A nanobody against a PTS sugar transporter subunit IIA

The surface this nanobody covers is mostly helical, with a neighbouring loop and part of a strand, and it mixes hydrophobic side chains with charged ones. It belongs to subunit IIA of a PTS sugar transporter from an unclassified Gemella, possibly a single domain of that protein. Every structure and binding outcome here is computed rather than measured.

Target sequence: MIVDILKVNKTENIEGVYREVADYLHTNKILADKCVFFEELKHREELGSIKIYDDVYLPHILSENILKNIILRVDGYREKVLFILIGNADEEVRSKIFRIITKLLDRNFIEELFRYSKQEFEEKIKII

Starting nanobody: EVQLVESGGGLVQAGGSLRLSCVASGIDISGKIMAWYRQPPGNERDWVATIYRDEAEYADSVKGRFTVSRDNAKNTLYLQMNSLEPEDTATYYCWDFERNIWGQGTLVTVSS

Modelled complex:
């Protein structure tokens, strides 16, 4: 599982964040098709909000369009955004995602995660 | 329409037990990530427990005393609360991860 950070630049809305993330993921061969990615995000939002708190977005997708499993923190946006993108989800991966999501439900844990350096963020997620 | 309705709250003495229920309608909760939160008077909501399929995780403050479970046939989530303490006094909410929806809550008051 990849654990990474993307700094977005002067993005005014969440759709702009989605575009920068899609470009990053596609360039790094983590995402097969950007258009499919946007459709999957839209579909996920139709099931219900991806905001778990007023200032925290947690977009999550399970799809063959995701070539490498990744947890991606976004820096440089006014709100906290953390992507959970899964392409291959055997039972071990699903159990780890459940434990990670459980930690993310704790607001204190989320706030600490967004204060960590890249190295600390990667280490903290990997030990869950 | 998707709804979560909590019940089973009430007044209980310290050391006592309660079982909370959350009946879901409009959505099948089988195998999905569901959680219990609580909001103590005058405070923000705190995470209590999460369940996914047959796996459960608990906040340190309730581990060993609380058990989350699910009855798929009744589309109902439960929280068994034992050895209750005054600091467990709160409105308890069930929460659906997929749709990010909350119930209206059920009040638990633990007297000393």
């Amino acid at each position: 599982m990849i654990v990474d950070i993307l700094k977005v630049n002067k993005t005014e809305n969440i759709e702009g964040v989605y575009r920068e993330v899609a470009d990053y993921l596609h360039t790094n061969k983590i995402l097969a098709d950007k258009c499919v990615f946007f459709e999957e995000l839209k579909h996920r939002e139709e099931l219900g909000s991806i905001k778990i708190y007023d200032d925290v977005y947690l977009p999550h997708i399970l799809s063959e369009n995701i070539l490498k499993n990744i947890i991606l923190r976004v820096d440089g946006y006014r709100e906290k955004v953390l992507f959970i993108l899964i392409g291959n989800a055997d039972e071990e991966v699903r159990s780890k995602i459940f434990r990670i999501i459980t930690k993310l439900l704790d607001r204190n844990f989320i706030e600490e995660l967004f204060r960590y350096s890249k190295q600390e963020f990667e280490e903290k997620i990997k030990i869950i | 329409e998707v709804q979560l309705v909590e019940s089973g709250g009430g007044l209980v003495q310290a050391g006592g037990s309660l079982r909370l229920s959350c009946v879901a309608s409009g959505i099948d909760i089988s195998g999905k990530i569901m959680a219990w939160y609580r909001q103590p008077p005058g405070n923000e909501r705190d995470w209590v427990a999460t369940i996914y399929r047959d796996e459960a995780e608990y906040a340190d403050s309730v581990k060993g005393r609380f058990t989350v479970s699910r009855d798929n046939a009744k589309n109902t989530l439960y929280l068994q609360m034992n050895s209750l303490e005054p600091e467990d006094t709160a409105t308890y909410y069930c929460w659906d991860f997929e749709r990010n929806i909350w119930g209206q809550g059920t009040l638990v008051t633990v007297s000393s």

Numbering runs sequentially along each chain and follows no antibody scheme. At the start, the binder's CDR2 lies across target Phe98 and Thr102, its CDR3 reaches His60, Ile101 and the loop around Lys51, and its framework meets Leu105. Each round alters the template, meaning the best design so far.

Q: Would F97W, in CDR3, be expected to raise or lower binding?

A: Neither, most likely. Binder Phe97 rests against target His60 and Ile101. The larger tryptophan also reaches Leu58 and Ile84 and forms a backbone hydrogen bond with His60, yet these additions bring no clear benefit. The template stays.

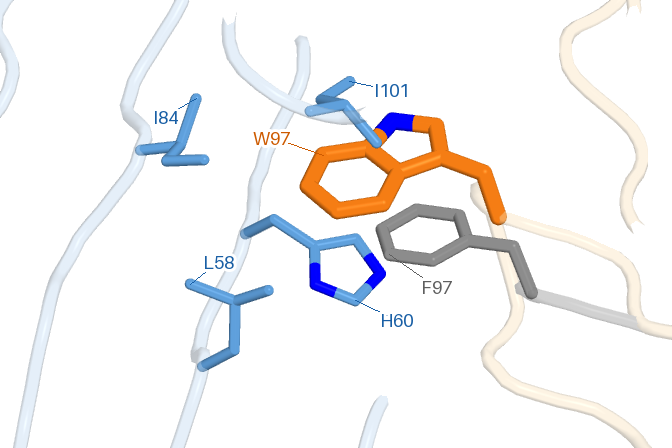
F97W beside target Leu58, His60, Ile84 and Ile101, with the old side chain gray, the new one orange and the target's residues blue. These views use one predicted model apiece and draw its polar contacts as dashes; some don't hold up in repeat predictions, and the text doesn't count them.

Q: How would you describe the impact of W95R/F97K/N100D, all in CDR3?

A: Negative, most likely, and the variant cannot be placed reliably. In the template, binder Trp95 covers target Leu105, Phe97 meets His60 and Ile101, and Asn100 hydrogen-bonds to the Lys51 backbone. Putting charges against hydrophobic surface is a plausible cost, though no single substitution can be blamed.

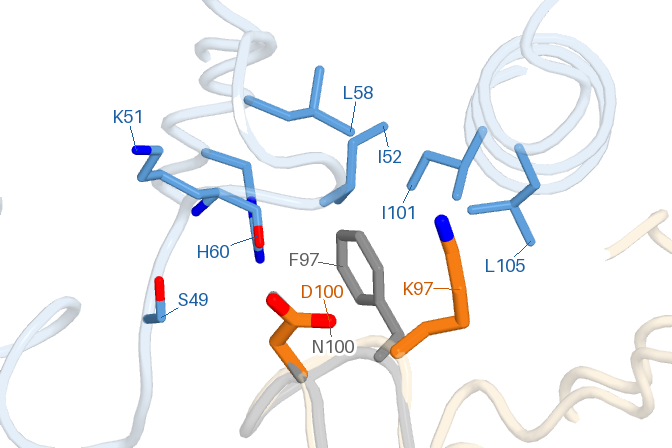
F97K/N100D laid onto the template's pose, near target Lys51, His60 and Ile101.

Q: Does I33V, in CDR1, strengthen the binder's hold?

A: No, predicted binding stays roughly where it was. Binder Ile33 only grazes target Ile101, while valine, one carbon smaller, rests against Phe98. One modest hydrophobic contact seems to replace another, and isoleucine remains.

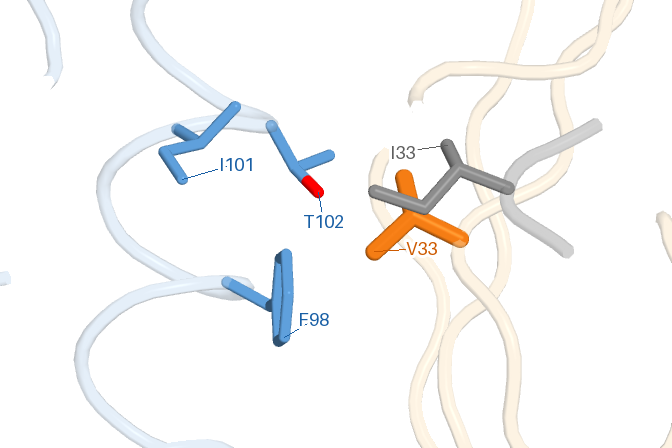
I33V with target Phe98, Ile101 and Thr102.

Q: Would Y52V/F97M be preferred over the template?

A: No, the template is predicted to bind better, and the variant finds no dependable docking position. Binder Tyr52, in CDR2, lies against target Arg94 and Phe98, and Phe97 against His60 and Ile101. Both rings go at once, so their separate effects are unknown.

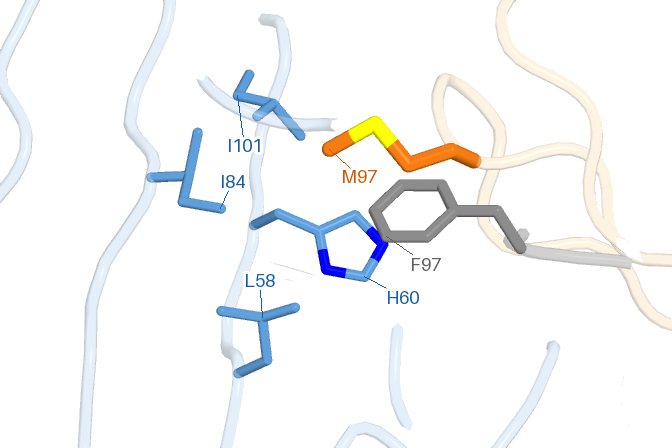
F97M with target Leu58, His60, Ile84 and Ile101.

Q: How would binding shift if the binder took on I33K?

A: It would likely weaken. With lysine replacing the isoleucine that brushes target Ile101, no convincing complex emerges. This hydrophobic stretch probably offers little to compensate a charged group for the water it must shed.

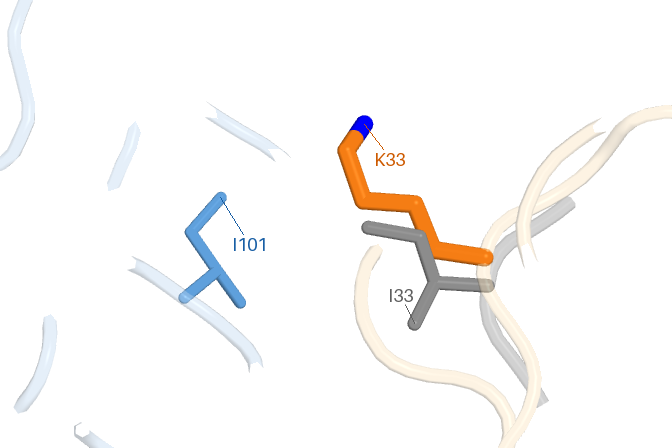
I33K beside target Ile101.

Q: Should we expect I33F to raise or lower binding?

A: Raise it, most likely, and by a lot. Where isoleucine hardly reaches the target, phenylalanine packs against both Phe98 and Ile101, presumably filling space that smaller side chains leave open. Binder Thr50 also gains a hydrogen bond to target Thr102, and binder Glu55 settles against Ser95. Phe33 enters the template.

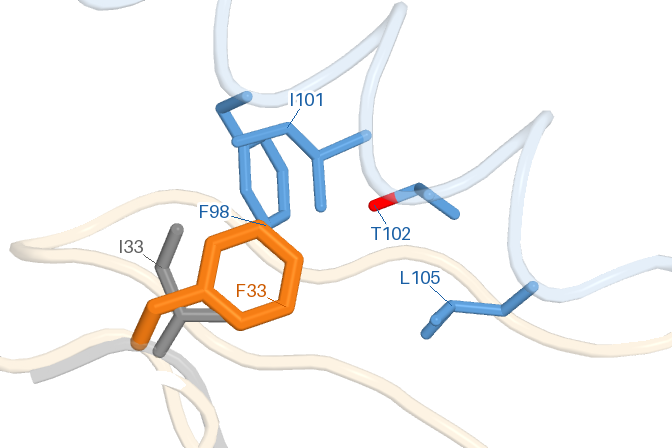
I33F with target Phe98, Ile101, Thr102 and Leu105.

Q: What impact would Y52Q have?

A: A positive one, most likely. Binder Tyr52 touches target Arg94 and Phe98, whereas glutamine keeps only Phe98. A slimmer, flexible side chain may fit more easily here, but the contacts alone do not explain the gain. Gln52 is carried forward.

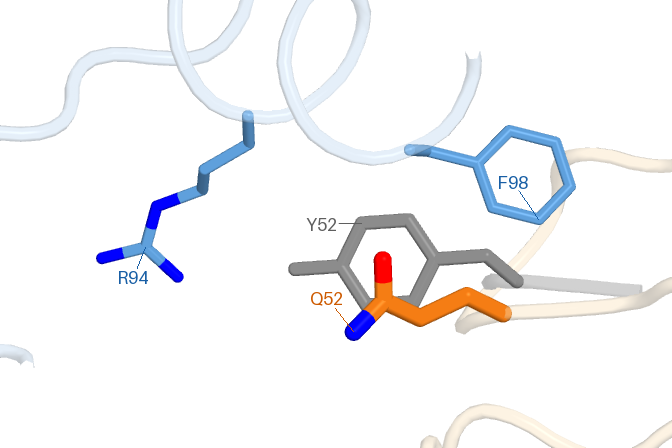
Y52Q with target Arg94 and Phe98.

Q: Does A56T, in CDR2, tighten the hold?

A: Yes, modelled binding strengthens, and Thr56 joins the template. Alanine and threonine both merely skim target Phe98, so no new contact accounts for the improvement.

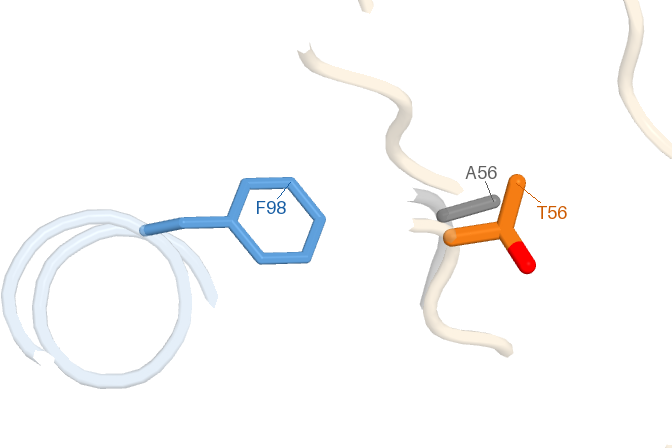
A56T near target Phe98.

Q: Would I51P/R53Q, both in CDR2, be favored over the template?

A: No, the template is expected to bind far better, and the variant's placement is uncertain. Binder Ile51 scarcely meets target Phe98. Binder Arg53, which began in a salt bridge with target Glu91, now lies against the like-charged Arg94. Glutamine should ease that repulsion, but proline restricts the backbone and removes a hydrogen-bond donor. It may distort CDR2, although the pair is not separated.

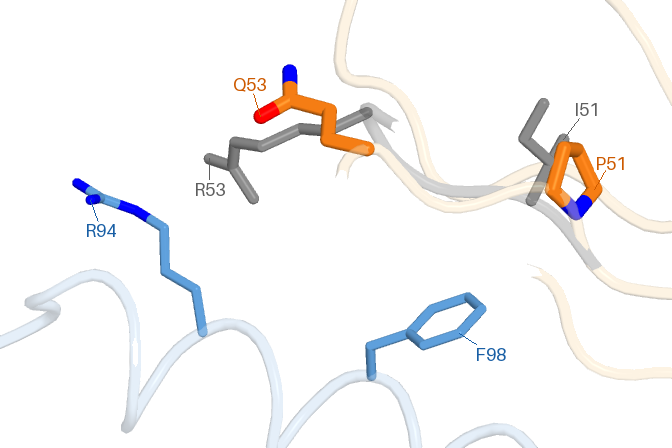
I51P/R53Q laid onto the template's pose, near target Arg94 and Phe98.

Q: How would binding shift with T56Y?

A: It would probably not shift. Despite its size, tyrosine makes only the same glancing contact with target Phe98, suggesting that this position sits at the interface's edge. Thr56 stays.

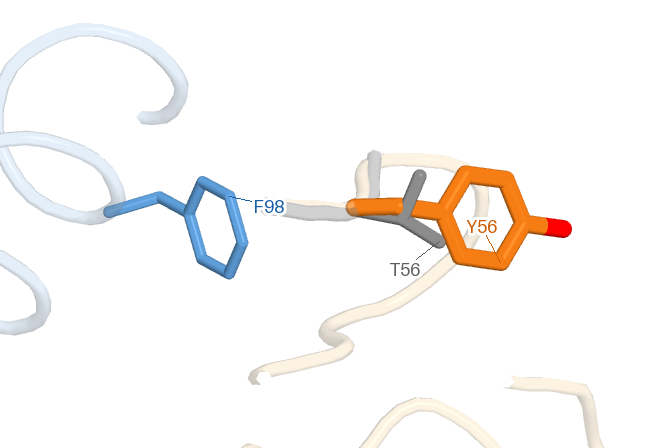
T56Y near target Phe98.

Q: Would F33L be expected to raise or lower binding?

A: Lower it sharply, most likely. In this template, binder Phe33 spans target Phe98, Ile101 and Leu105. Leucine no longer reaches Leu105, and the hydrogen bond from binder Thr50 to target Thr102 disappears, although binder Arg53 recovers its salt bridge with Glu91. Hydrophobicity alone seems insufficient without the ring's reach and flat shape.

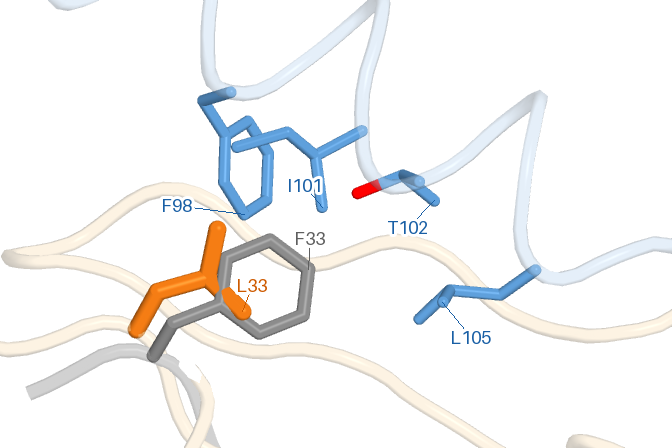
F33L with target Phe98, Ile101, Thr102 and Leu105.

Q: How would you describe the impact of F33W/F97I/N100A?

A: Strongly negative, most likely. The binder shifts on the target. Its Trp33 meets target Ile97, Phe98 and Ile101 but misses Leu105. At binder position 97, isoleucine keeps His60 and makes backbone hydrogen bonds, but gives up Leu58 and Ile101. Binder Ala100 touches target Ile50, losing asparagine's hydrogen bonds to the Ser49 and Lys51 backbone. Binder Thr50 also loses its bond to Thr102. Any of these substitutions could contribute.

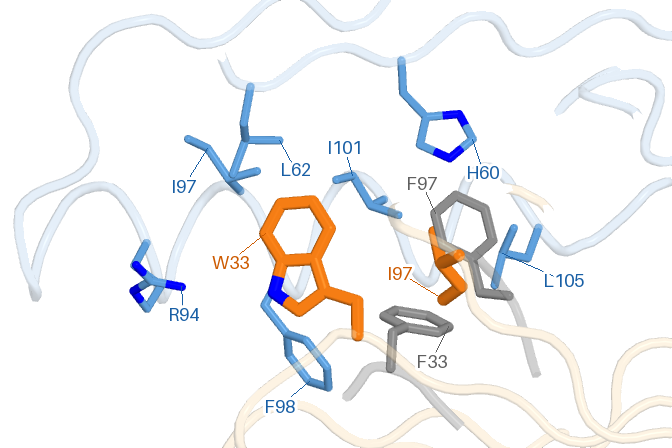
F33W/F97I with target His60, Ile97, Phe98, Ile101 and Leu105.

Q: Does R53L/E57M, in CDR2, strengthen the hold?

A: Yes, binding is predicted to strengthen, and both substitutions are kept. Binder Leu53 only brushes target Arg94, ending the close approach of like charges. Binder Met57 retains glutamate's contacts with target Phe98 and Thr102 and adds target Arg99, which now forms a salt bridge with binder Glu55. Less repulsion and better nonpolar packing are both plausible reasons.

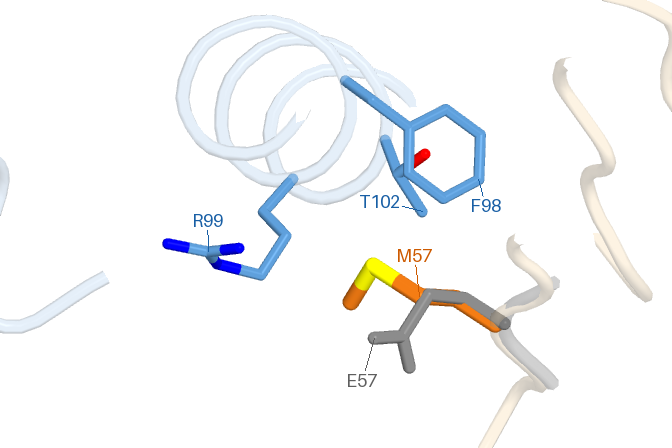
E57M with target Phe98, Arg99 and Thr102.

Q: Would Q52M/L53I/T56N be preferred over the template?

A: No, the template comes out far ahead in predicted binding. Binder Met52 still meets target Phe98, but Ile53 and Asn56 lose their predecessors' light contacts with Arg94 and Phe98. The binder moves, its Thr50 leaving Phe98 and Thr102 and its Glu55 losing a hydrogen bond to Ser95. New CDR3 contacts with target His60 apparently cannot compensate. Which substitution drives the movement is unresolved.

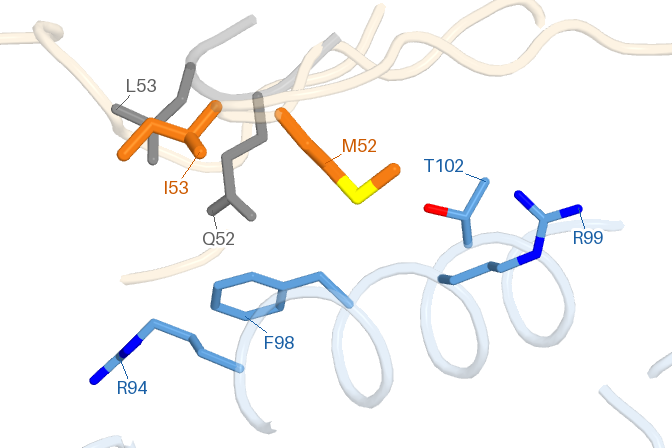
Q52M/L53I with target Arg94, Phe98, Arg99 and Thr102.

Q: How would binding shift if CDR3 took on R99S?

A: Probably not at all. At binder position 99, arginine and serine alike just graze target Leu47, Gly48 and Ser49, so the long, charged side chain seems to contribute little. The template is unchanged.

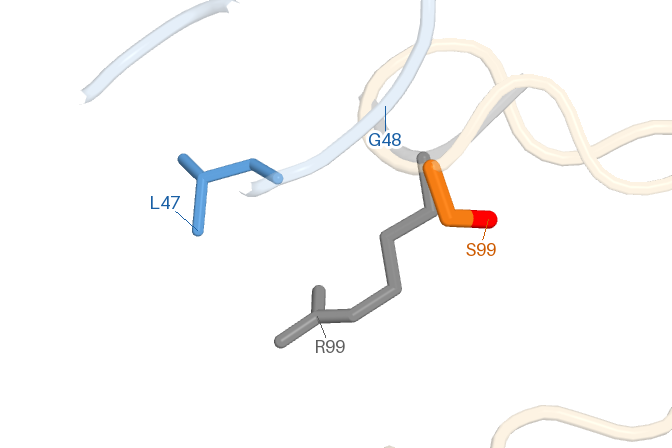
R99S near target Leu47 and Gly48.

Q: Would F97I alone be expected to raise or lower binding?

A: Lower it, most likely. Binder Phe97 sits against target Leu58, His60 and Ile101, whereas isoleucine makes only faint contact with Arg44 and Leu105. Binder Gln52 gains Arg94, but Phe33 loses Leu105 and Asn100 loses its bond to the Lys51 backbone. A side chain that branches close to the backbone may fit this site poorly.

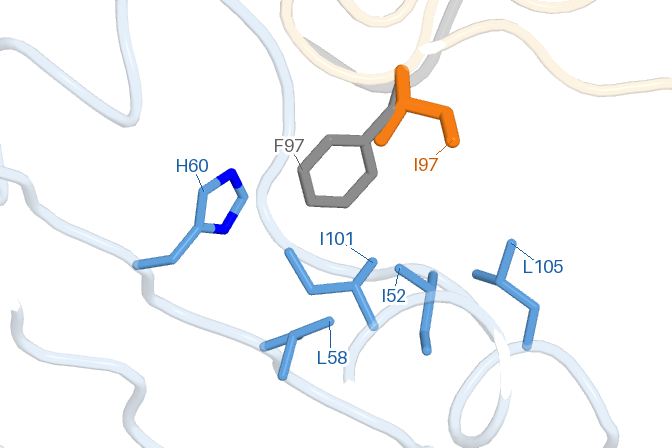
F97I with target Ile52, Leu58, His60, Ile101 and Leu105.

Q: What is the impact of L53I/F97L/R99K?

A: Positive, most likely, and all three are carried forward. Binder Ile53 skims target Arg94 as leucine did. Binder Leu97, which branches farther out than isoleucine, gives up Leu58 but keeps His60 and Ile101. Binder Lys99 turns a marginal contact into a hydrogen bond with the target's Leu47 backbone. That bond may help, but the credit belongs to the set.

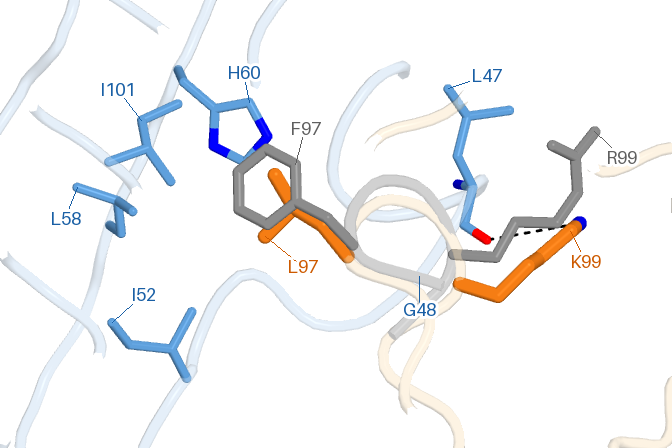
F97L/R99K with target Leu47, Gly48, His60 and Ile101.

Q: Does W95F, in CDR3, strengthen the hold?

A: No, predicted binding becomes much weaker. Binder Trp95 lies against target Ile52 and Leu105, while the smaller phenylalanine keeps no lasting contact. Binder Phe33 also loses Leu105, and Leu97 loses His60 and Ile101, though Met57 picks up Lys103. Tryptophan's broad double ring seems to support the packing around it, and it stays.

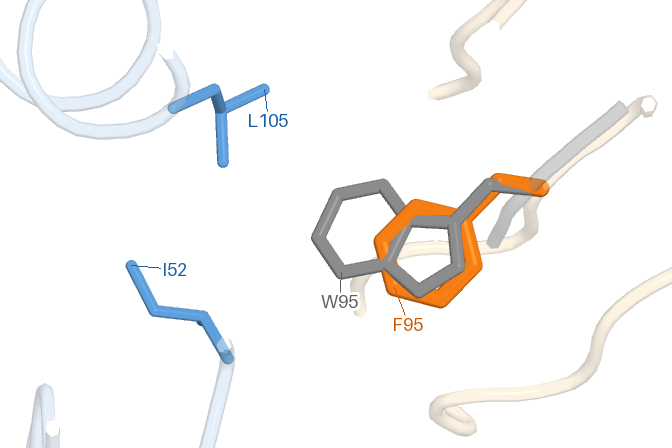
W95F with target Ile52 and Leu105.

The best design overall carries I33F/Y52Q/R53I/A56T/E57M/F97L/R99K. It is predicted to bind far better than the starting nanobody, with a confidently modelled interface.

Final nanobody: EVQLVESGGGLVQAGGSLRLSCVASGIDISGKFMAWYRQPPGNERDWVATIQIDETMYADSVKGRFTVSRDNAKNTLYLQMNSLEPEDTATYYCWDLEKNIWGQGTLVTVSS

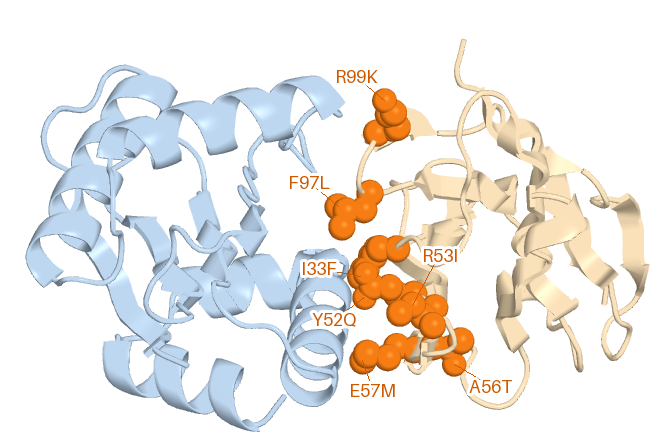
The final complex, with the target pale blue, the binder pale orange and the side chains that differ from the start as orange spheres.

So what does this target want? The predictions favor close packing over its helical patch of Phe98, Ile101, Thr102 and Leu105. On the binder, the clearest preferences are phenylalanine at 33, spanning that patch, and tryptophan at 95, bridging target Ile52 and Leu105. Position 97 suits a hydrophobic side chain that reaches target His60 and Ile101, such as leucine, phenylalanine or tryptophan. Binder Trp47, Thr50 and Met57 complete the cover, and Tyr37 meets target Tyr53, though only Met57 of these arises from a substitution.

Around that core, the predictions favor binder Gln52 and Thr56, along with a combination that leaves position 53 uncharged beside target Arg94. Polar contacts line the rim, with binder Glu55 facing target Ser95 and Arg99, and binder Lys99 and Asn100 bonding to the target's backbone from Leu47 to Lys51. They disfavor lysine or a smaller aliphatic side chain in place of binder Phe33, a smaller ring at 95 and isoleucine at 97. Proline at 51 and charges at 95 or 97 are also suspect, though they appear only in combinations.